# Binder variants against a DUF2922 family protein from Tissierellia

Target, a Tissierellia DUF2922 family protein or one domain of it: MNKTKLELEFKDEAGKKFILSLDEPRDDLTEIEVKAAMDNILAQNAFFTNGGNIVATAGARVITTTIKELKI

Starting minibinder: SEEMLREVERIVLNLLKQVQVPKDKNGKVSVDHMDKAAEILFSAVSLVFPKASGKELEEMRERTKEVVRAYYNQ

Predicted structure:
């Protein structure tokens, strides 16, 4: 079983990471689409973290996990 | 479709667990903060769903607002 996750990484005011995760992103996502969503999240500035407001985008990645269930 | 809107709800609830929205002195979230949070979460929802028609897109946006409002009004 393959599972995919999209991580959207930001920096907060304290310089710490804040990661927003989405399960099963579209497999046809472009970097342009992901960047536009992250820029909108940053511009709206509606969330805060333990380190204050979100102040910058820091990265994005798709993580694929393969799970093989064993019969026991 | 109703199936699509149920998936929107599932995605939005999962995102809401990951974020913190400003609260007032009584521990309540204002409608303005709820609606701003919904706008952001709808942007993230679009990364999971194919681009929908104009009417379906509006329905998804409205469902996102409904879920966010329900989440913080409990």
């Amino acid at each position: 079983m393959n599972k995919t996750k999209l991580e959207l990484e930001f920096k907060d005011e304290a310089g710490k990471k804040f990661i927003l995760s989405l399960d099963e992103p579209r497999d046809d996502l472009t970097e342009i689409e992901v960047k536009a969503a992250m820029d909108n999240i940053l511009a709206q500035n509606a969330f805060f973290t333990n380190g204050g407001n979100i102040v910058a985008t820091a990265g994005a990645r798709v993580i694929t996990t393969t799970i093989k269930e064993l019969k026991i | 479709s109703e199936e699509m809107l149920r998936e929107v709800e599932r995605i939005v609830l999962n995102l809401l667990k990951q974020v913190q929205v400003p609260k007032d002195k009584n521990g309540k979230v204002s409608v303005d903060h709820m609606d701003k949070a919904a706008e952001i979460l709808f942007s993230a929802v679009s990364l999971v769903f194919p681009k929908a028609s104009g009417k379906e897109l509006e329905e998804m946006r409205e469902r996102t607002k409904e879920v966010v409002r329900a989440y913080y009004n409990q």

All structures and binding outcomes here were predicted from models of the interface, not measured.

## Helix 2 and its flanking loops

The first mutant introduced L41E+P50A into the template, meaning the best design so far, initially the starting binder. Binder Leu41 lay against target Phe47, and Pro50 grazed target Arg26. The mutant was predicted to perform like the template and was not kept. Glu41 made no lasting contact, but binder Glu39 now met target Gln44, perhaps offsetting the loss.

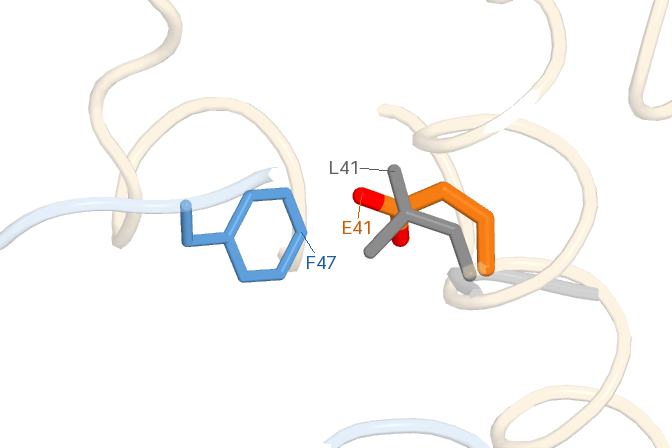
L41E beside target Phe47, with the old side chain gray, the new one orange and the target blue. Dashes in these pictures mark polar contacts in a single prediction; the text follows the consensus of the predictions, so the two can differ.

Q20I+E39T changed binder Gln20, which lay against target Phe48 and shared a backbone hydrogen bond with it, and Glu39, which brushed target Asn40. Predicted affinity was similar, and the template stayed. Ile20 kept both interactions, probably because a bond between backbones asks little of the side chain, while Thr39 remained peripheral.

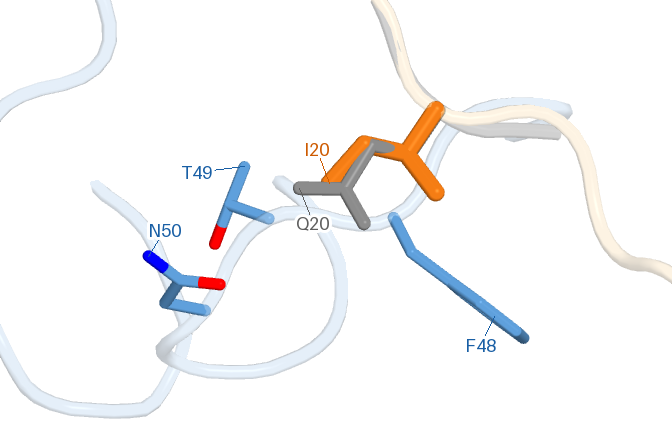
Q20I beside target Phe48, Thr49 and Asn50.

L41Y+V48E replaced binder Leu41, against target Phe47, and Val48, against target Leu22. The pair was computed to be unfavorable for binding. Tyr41 found no stable partner, while Glu48 traded Leu22 for target Pro25 and the Arg26 backbone. The backbone bond from binder Gln20 also disappeared. Lost hydrophobic packing may have contributed, though neither mutation was isolated.

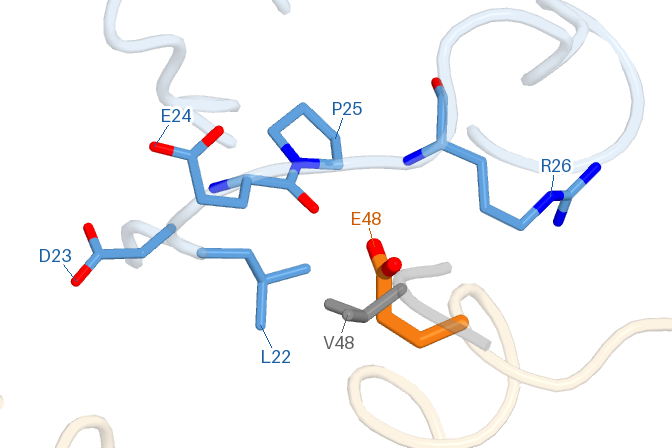
V48E beside target residues Leu22 through Arg26.

K36R altered binder Lys36, which lightly touched target Gln44 and Ala46. Its modelled affinity seemed about the same as the template's, so it was not kept. Arg36 hydrogen-bonded to the backbone of target Gln44 and Asn45 without evident benefit.

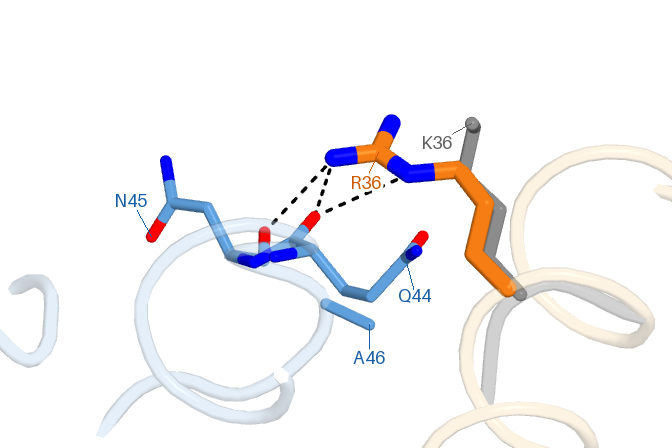
K36R beside target Gln44, Asn45 and Ala46.

A44D+V48L changed binder Ala44 and Val48, both resting on target Leu22. It made predicted binding far weaker, and no reliable bound arrangement emerged. Burying a carboxylate against leucine was a plausible cause, although the larger Leu48 could also have crowded the site.

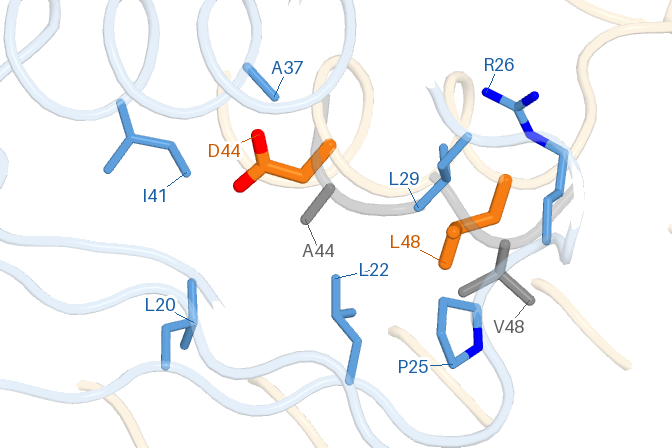
A44D+V48L laid onto the template's pose, with target residues including Leu20, Leu22 and Ile41.

V19T added a hydroxyl where binder Val19 met target Phe47. Predicted affinity held, and the template was unchanged. Thr19 preserved the contact, probably because threonine closely resembles valine in shape.

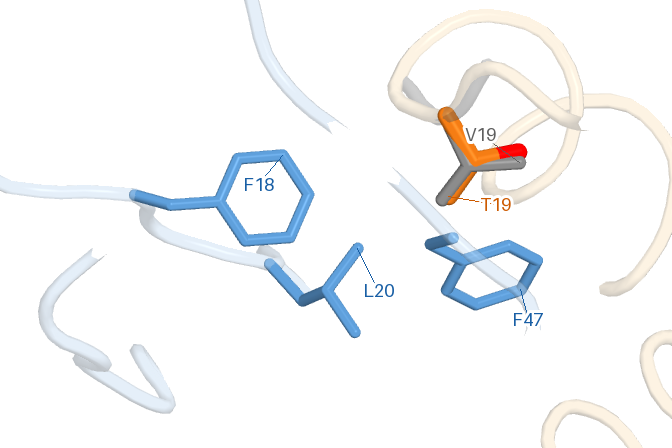
V19T beside target Phe18, Leu20 and Phe47.

## The two ends of helix 2

H33I+S46Q replaced binder His33, which had no lasting contact, and Ser46, whose backbone hydrogen-bonded to target Arg26. The mutant was predicted to outperform the template and took its place. Ile33 grazed target Ala46, and Gln46 kept the backbone bond. Binder Leu47 gained contact with target Glu33, while binder Ile40 lost target Ala46. These small shifts did not clearly explain the gain or assign it to either mutation.

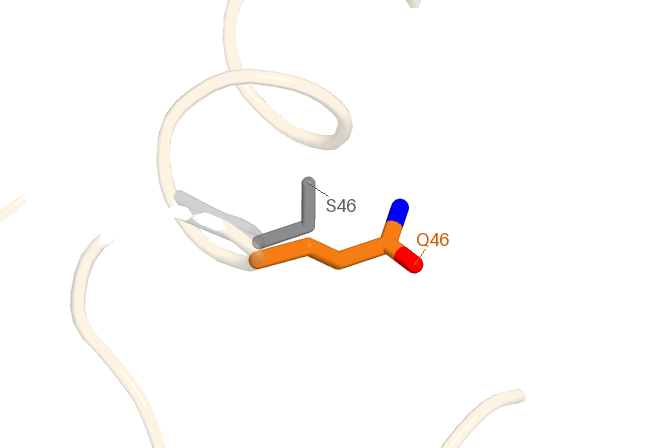
S46Q, with no target residue near enough to be drawn.

K36M+K51F changed binder Lys36, near target Gln44 and Ala46, and Lys51, which formed a salt bridge with target Glu33 while lying against the like-charged target Arg26. This variant's computed affinity was lower than the template's. Met36 rested on Ala46, but Phe51 only brushed Glu33. Losing the salt bridge may have mattered, as may losing the charge at position 36.

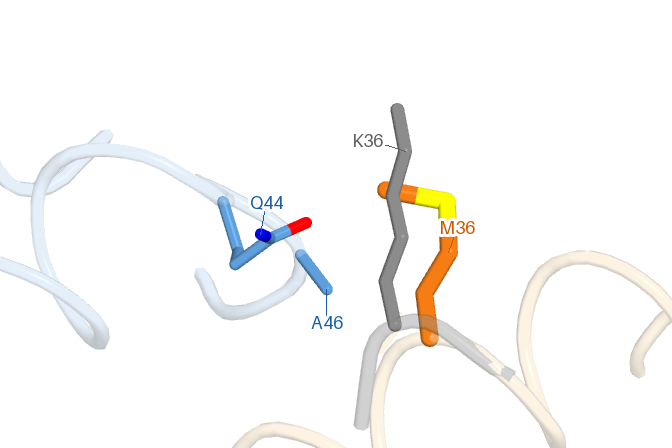
K36M beside target Gln44 and Ala46.

L47E replaced binder Leu47, which sat among target Leu6, Leu22, Leu29, Glu33 and Ala37. The change was predicted to be unfavorable. Glu47 retained the backbone bond to target Arg26 but packed only against Leu29, suggesting that this largely hydrophobic pocket suited a charged side chain poorly.

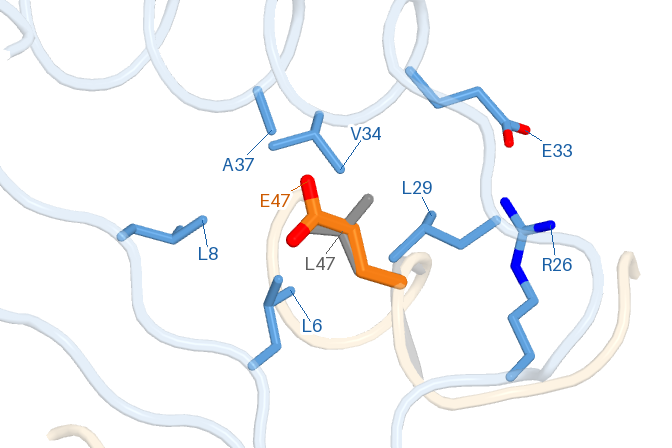
L47E among target residues including Leu6, Leu29, Glu33 and Ala37.

V48D changed binder Val48, which lay against target Leu22. Modelled affinity appeared lower than the template's. Asp48 only skimmed target Pro25 and Arg26. Binder Leu47 also lost Leu22, and binder Gln46 lost its bond to Arg26. Valine therefore probably both covered Leu22 and helped seat this end of the helix.

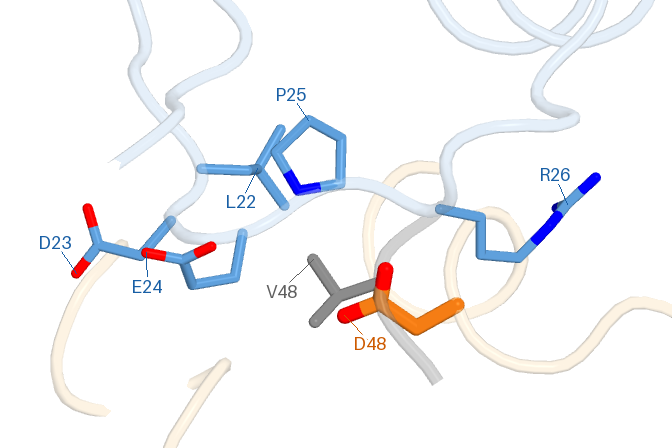
V48D beside target residues Leu22 through Arg26.

V48H+F49D replaced the same valine and binder Phe49, whose backbone bonded to target Arg26. Together they made predicted binding weaker. His48 hydrogen-bonded to the backbone of target Asp23 and Glu24, and Asp49 lay against Arg26. However, binder Leu15, Ala44 and Leu47 all lost target Leu22, and the new polar contacts apparently did not compensate.

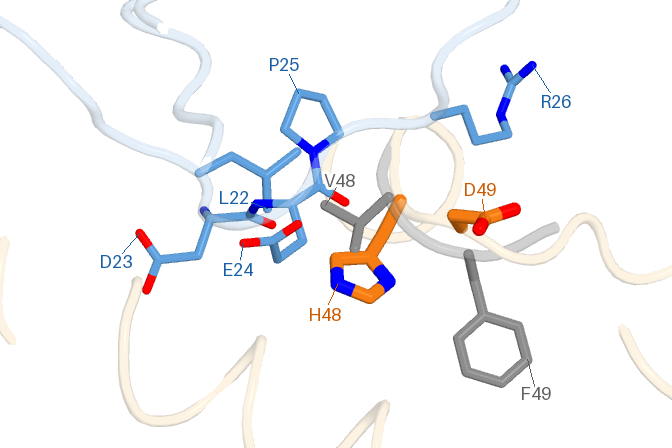
V48H+F49D beside target residues Leu22 through Arg26.

K36R was tried again, now alongside H33I+S46Q, with binder Lys36 still only grazing target Gln44 and Ala46. As a result, predicted affinity increased, and the mutant became the template. Arg36 lay against Gln44 and hydrogen-bonded to its backbone. That packing had been absent in the earlier K36R mutant, so the benefit may have depended on how the surrounding sequence positioned the arginine.

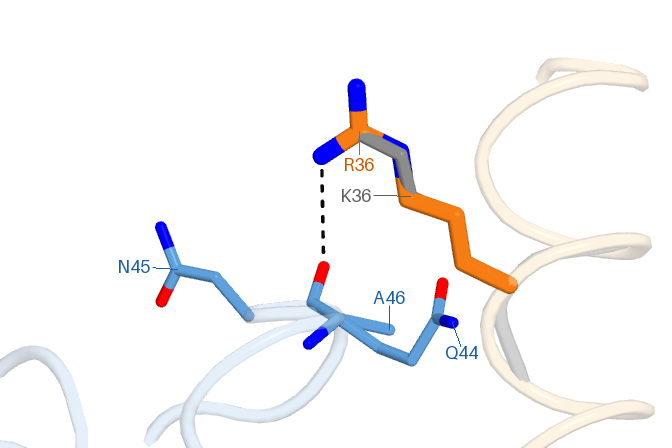
K36R in the H33I+S46Q background, beside target Gln44, Asn45 and Ala46.

R36M+K51R changed binder Arg36, bonded to target Gln44, and Lys51, against target Arg26. The mutant was predicted to underperform the template. Met36 shifted to target Ala46, while Arg51 stayed near Arg26 and formed salt bridges with target Asp28 and Glu33. These presumably exposed bridges may have been worth less than the lost Gln44 interactions.

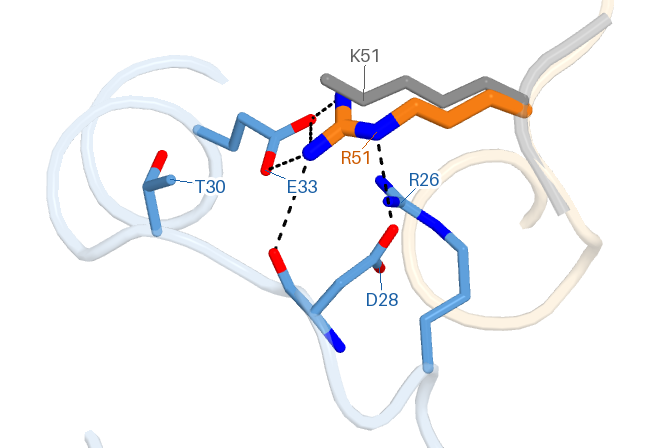
K51R beside target Arg26, Asp28, Thr30 and Glu33.

R36L changed only the binder arginine that engaged target Gln44. Computed affinity was lower than the template's. Leu36 touched target Gln44 and Ala46, but its side chain could not donate a hydrogen bond, a likely reason for the decline. Binder Lys51 also parted from target Arg26.

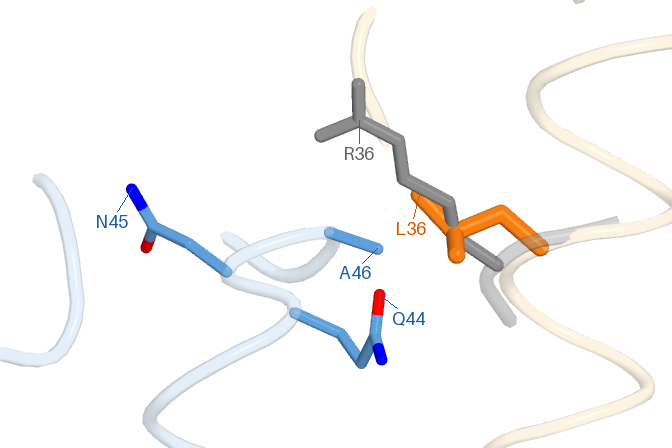
R36L beside target Gln44, Asn45 and Ala46.

## Around the target's Phe47 loop

A37Y+P50E replaced binder Ala37, against target Phe47, and Pro50, at the edge of target Arg26. The pair was predicted to be strongly unfavorable. Tyr37 contacted target Ala46 and Phe47, but binder Val21, Pro22 and Arg36 lost their packing against target Phe47, Phe48 and Gln44, respectively. The bulky ring may have wedged the surfaces apart, although an effect of Glu50, still peripheral, could not be excluded.

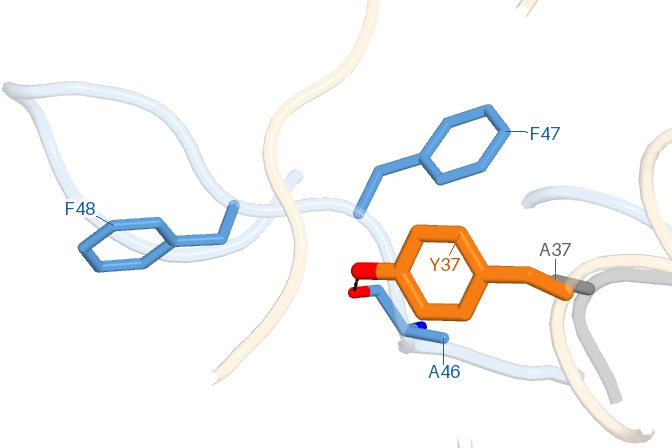
A37Y beside target Ala46, Phe47 and Phe48.

N14K+V19Y altered binder Asn14, which brushed target Ser21 and Asp23, and Val19, against target Phe47. Modelled affinity seemed about the same, and the template stayed. Lys14 formed a salt bridge with Asp23. Tyr19 met target Phe18, Leu20 and Phe47 and bonded to the backbone of target Ile19 and Ser21. Meanwhile, binder Leu15 and Gln18 lost Leu20, and Gln18 lost its bond to Ser21, so gains and losses may have cancelled.

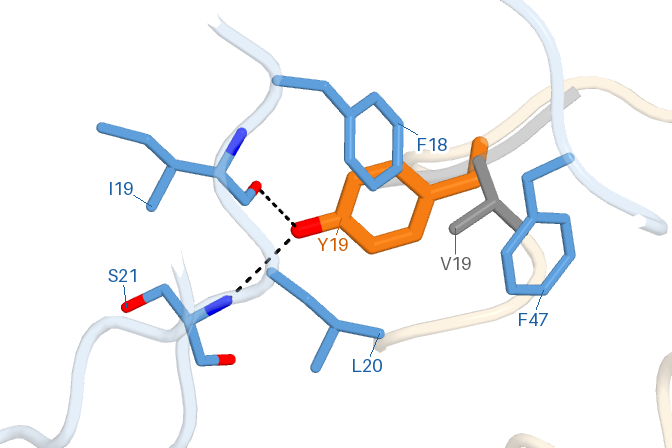
V19Y beside target Phe18 through Ser21 and Phe47.

R36I+K51Q neutralized binder Arg36, against target Gln44, and Lys51, against target Arg26. It made predicted binding weaker. Ile36 touched target Gln44 and Ala46 without a hydrogen bond, and Gln51 had no stable partner. The result resembled that of R36L, though either mutation could have contributed.

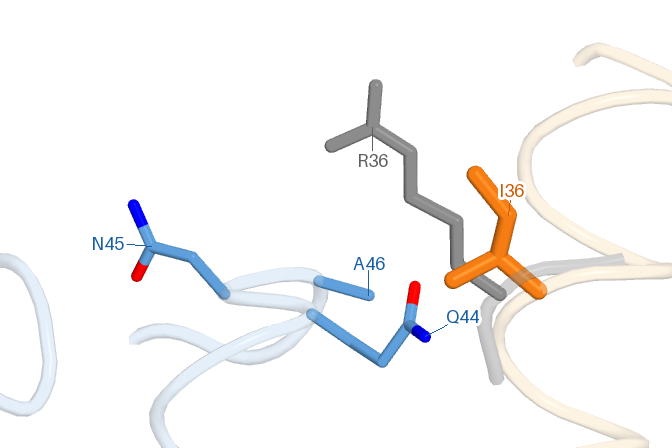
R36I beside target Gln44, Asn45 and Ala46.

Q20K+I40S changed binder Gln20, paired with target Phe48, and Ile40, against target Ile41, Gln44 and Phe47. Predicted affinity increased as a result, and this mutant became the template. Lys20 kept the Phe48 interactions and added a hydrogen bond to target Asn50. Ser40 still touched Ile41 and Phe47, and binder Ser43 now reached target Ala37. The added bond, closer seating allowed by the smaller serine, or both may have been responsible.

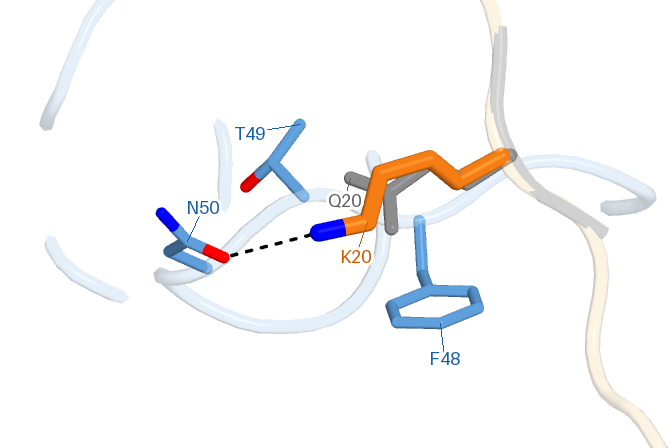
Q20K beside target Phe48, Thr49 and Asn50.

S40N enlarged binder Ser40, which rested on target Ile41 and Phe47. The mutant was predicted to underperform the template by a wide margin. Asn40 kept those contacts and reached target Gln44, while binder Arg36 lost its packing there. A poorly satisfied amide beside hydrophobic residues may have been costly, but the contacts alone did not explain so large a drop.

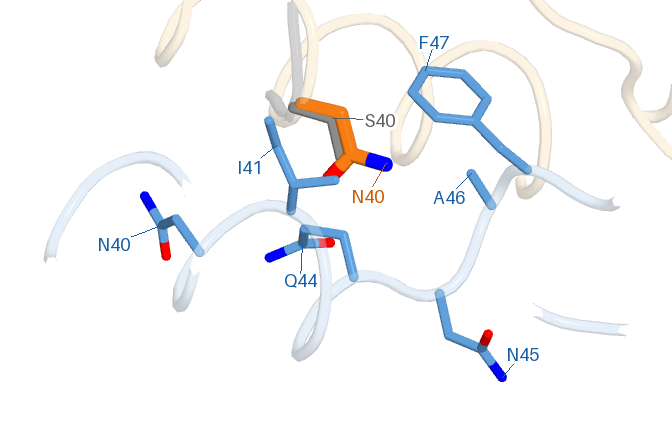
S40N among target residues including Ile41, Gln44 and Phe47.

## The whole interface

The best design carried Q20K+H33I+K36R+I40S+S46Q and was predicted to bind far better than the starting binder.

Final sequence: SEEMLREVERIVLNLLKQVKVPKDKNGKVSVDIMDRAAESLFSAVQLVFPKASGKELEEMRERTKEVVRAYYNQ

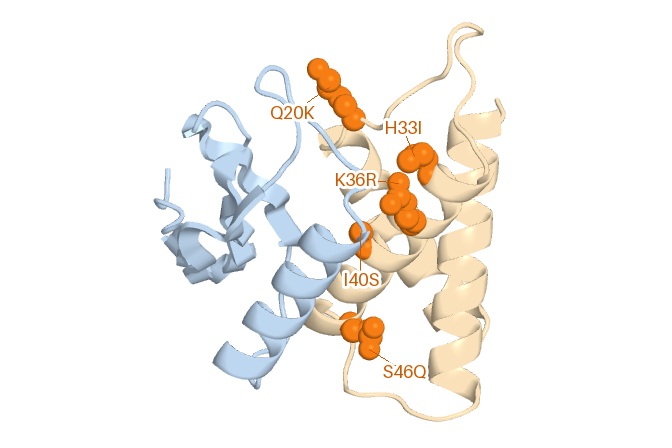
The final complex, with the target pale blue, the binder pale orange and side chains that differ from the start as orange spheres.

The predictions favored hydrophobic cover for target Leu22 and its neighbors, supplied by binder Leu15, Ala44, Leu47 and Val48. Binder Val19, Val21, Ala37 and Leu41 surrounded target Phe47, although positions 19 and 41 tolerated some substitutions. Hydrogen bonds from the binder backbone to target Arg26 and Phe48 flanked these patches.

At binder position 36, the later templates favored arginine, which could bond to the target Gln44 backbone, over aliphatic residues. Lys20 with a small Ser40, and Ile33 with Gln46, were favored as pairs, and no mutant replacing Lys51 matched its template. The predictions argued against acidic or polar residues at binder positions 47 and 48 and asparagine at 40, and, on evidence from paired mutations only, against charge at 44 and bulk at 37. New polar contacts brought no predicted gain when existing packing on target Leu20 or Leu22 was given up.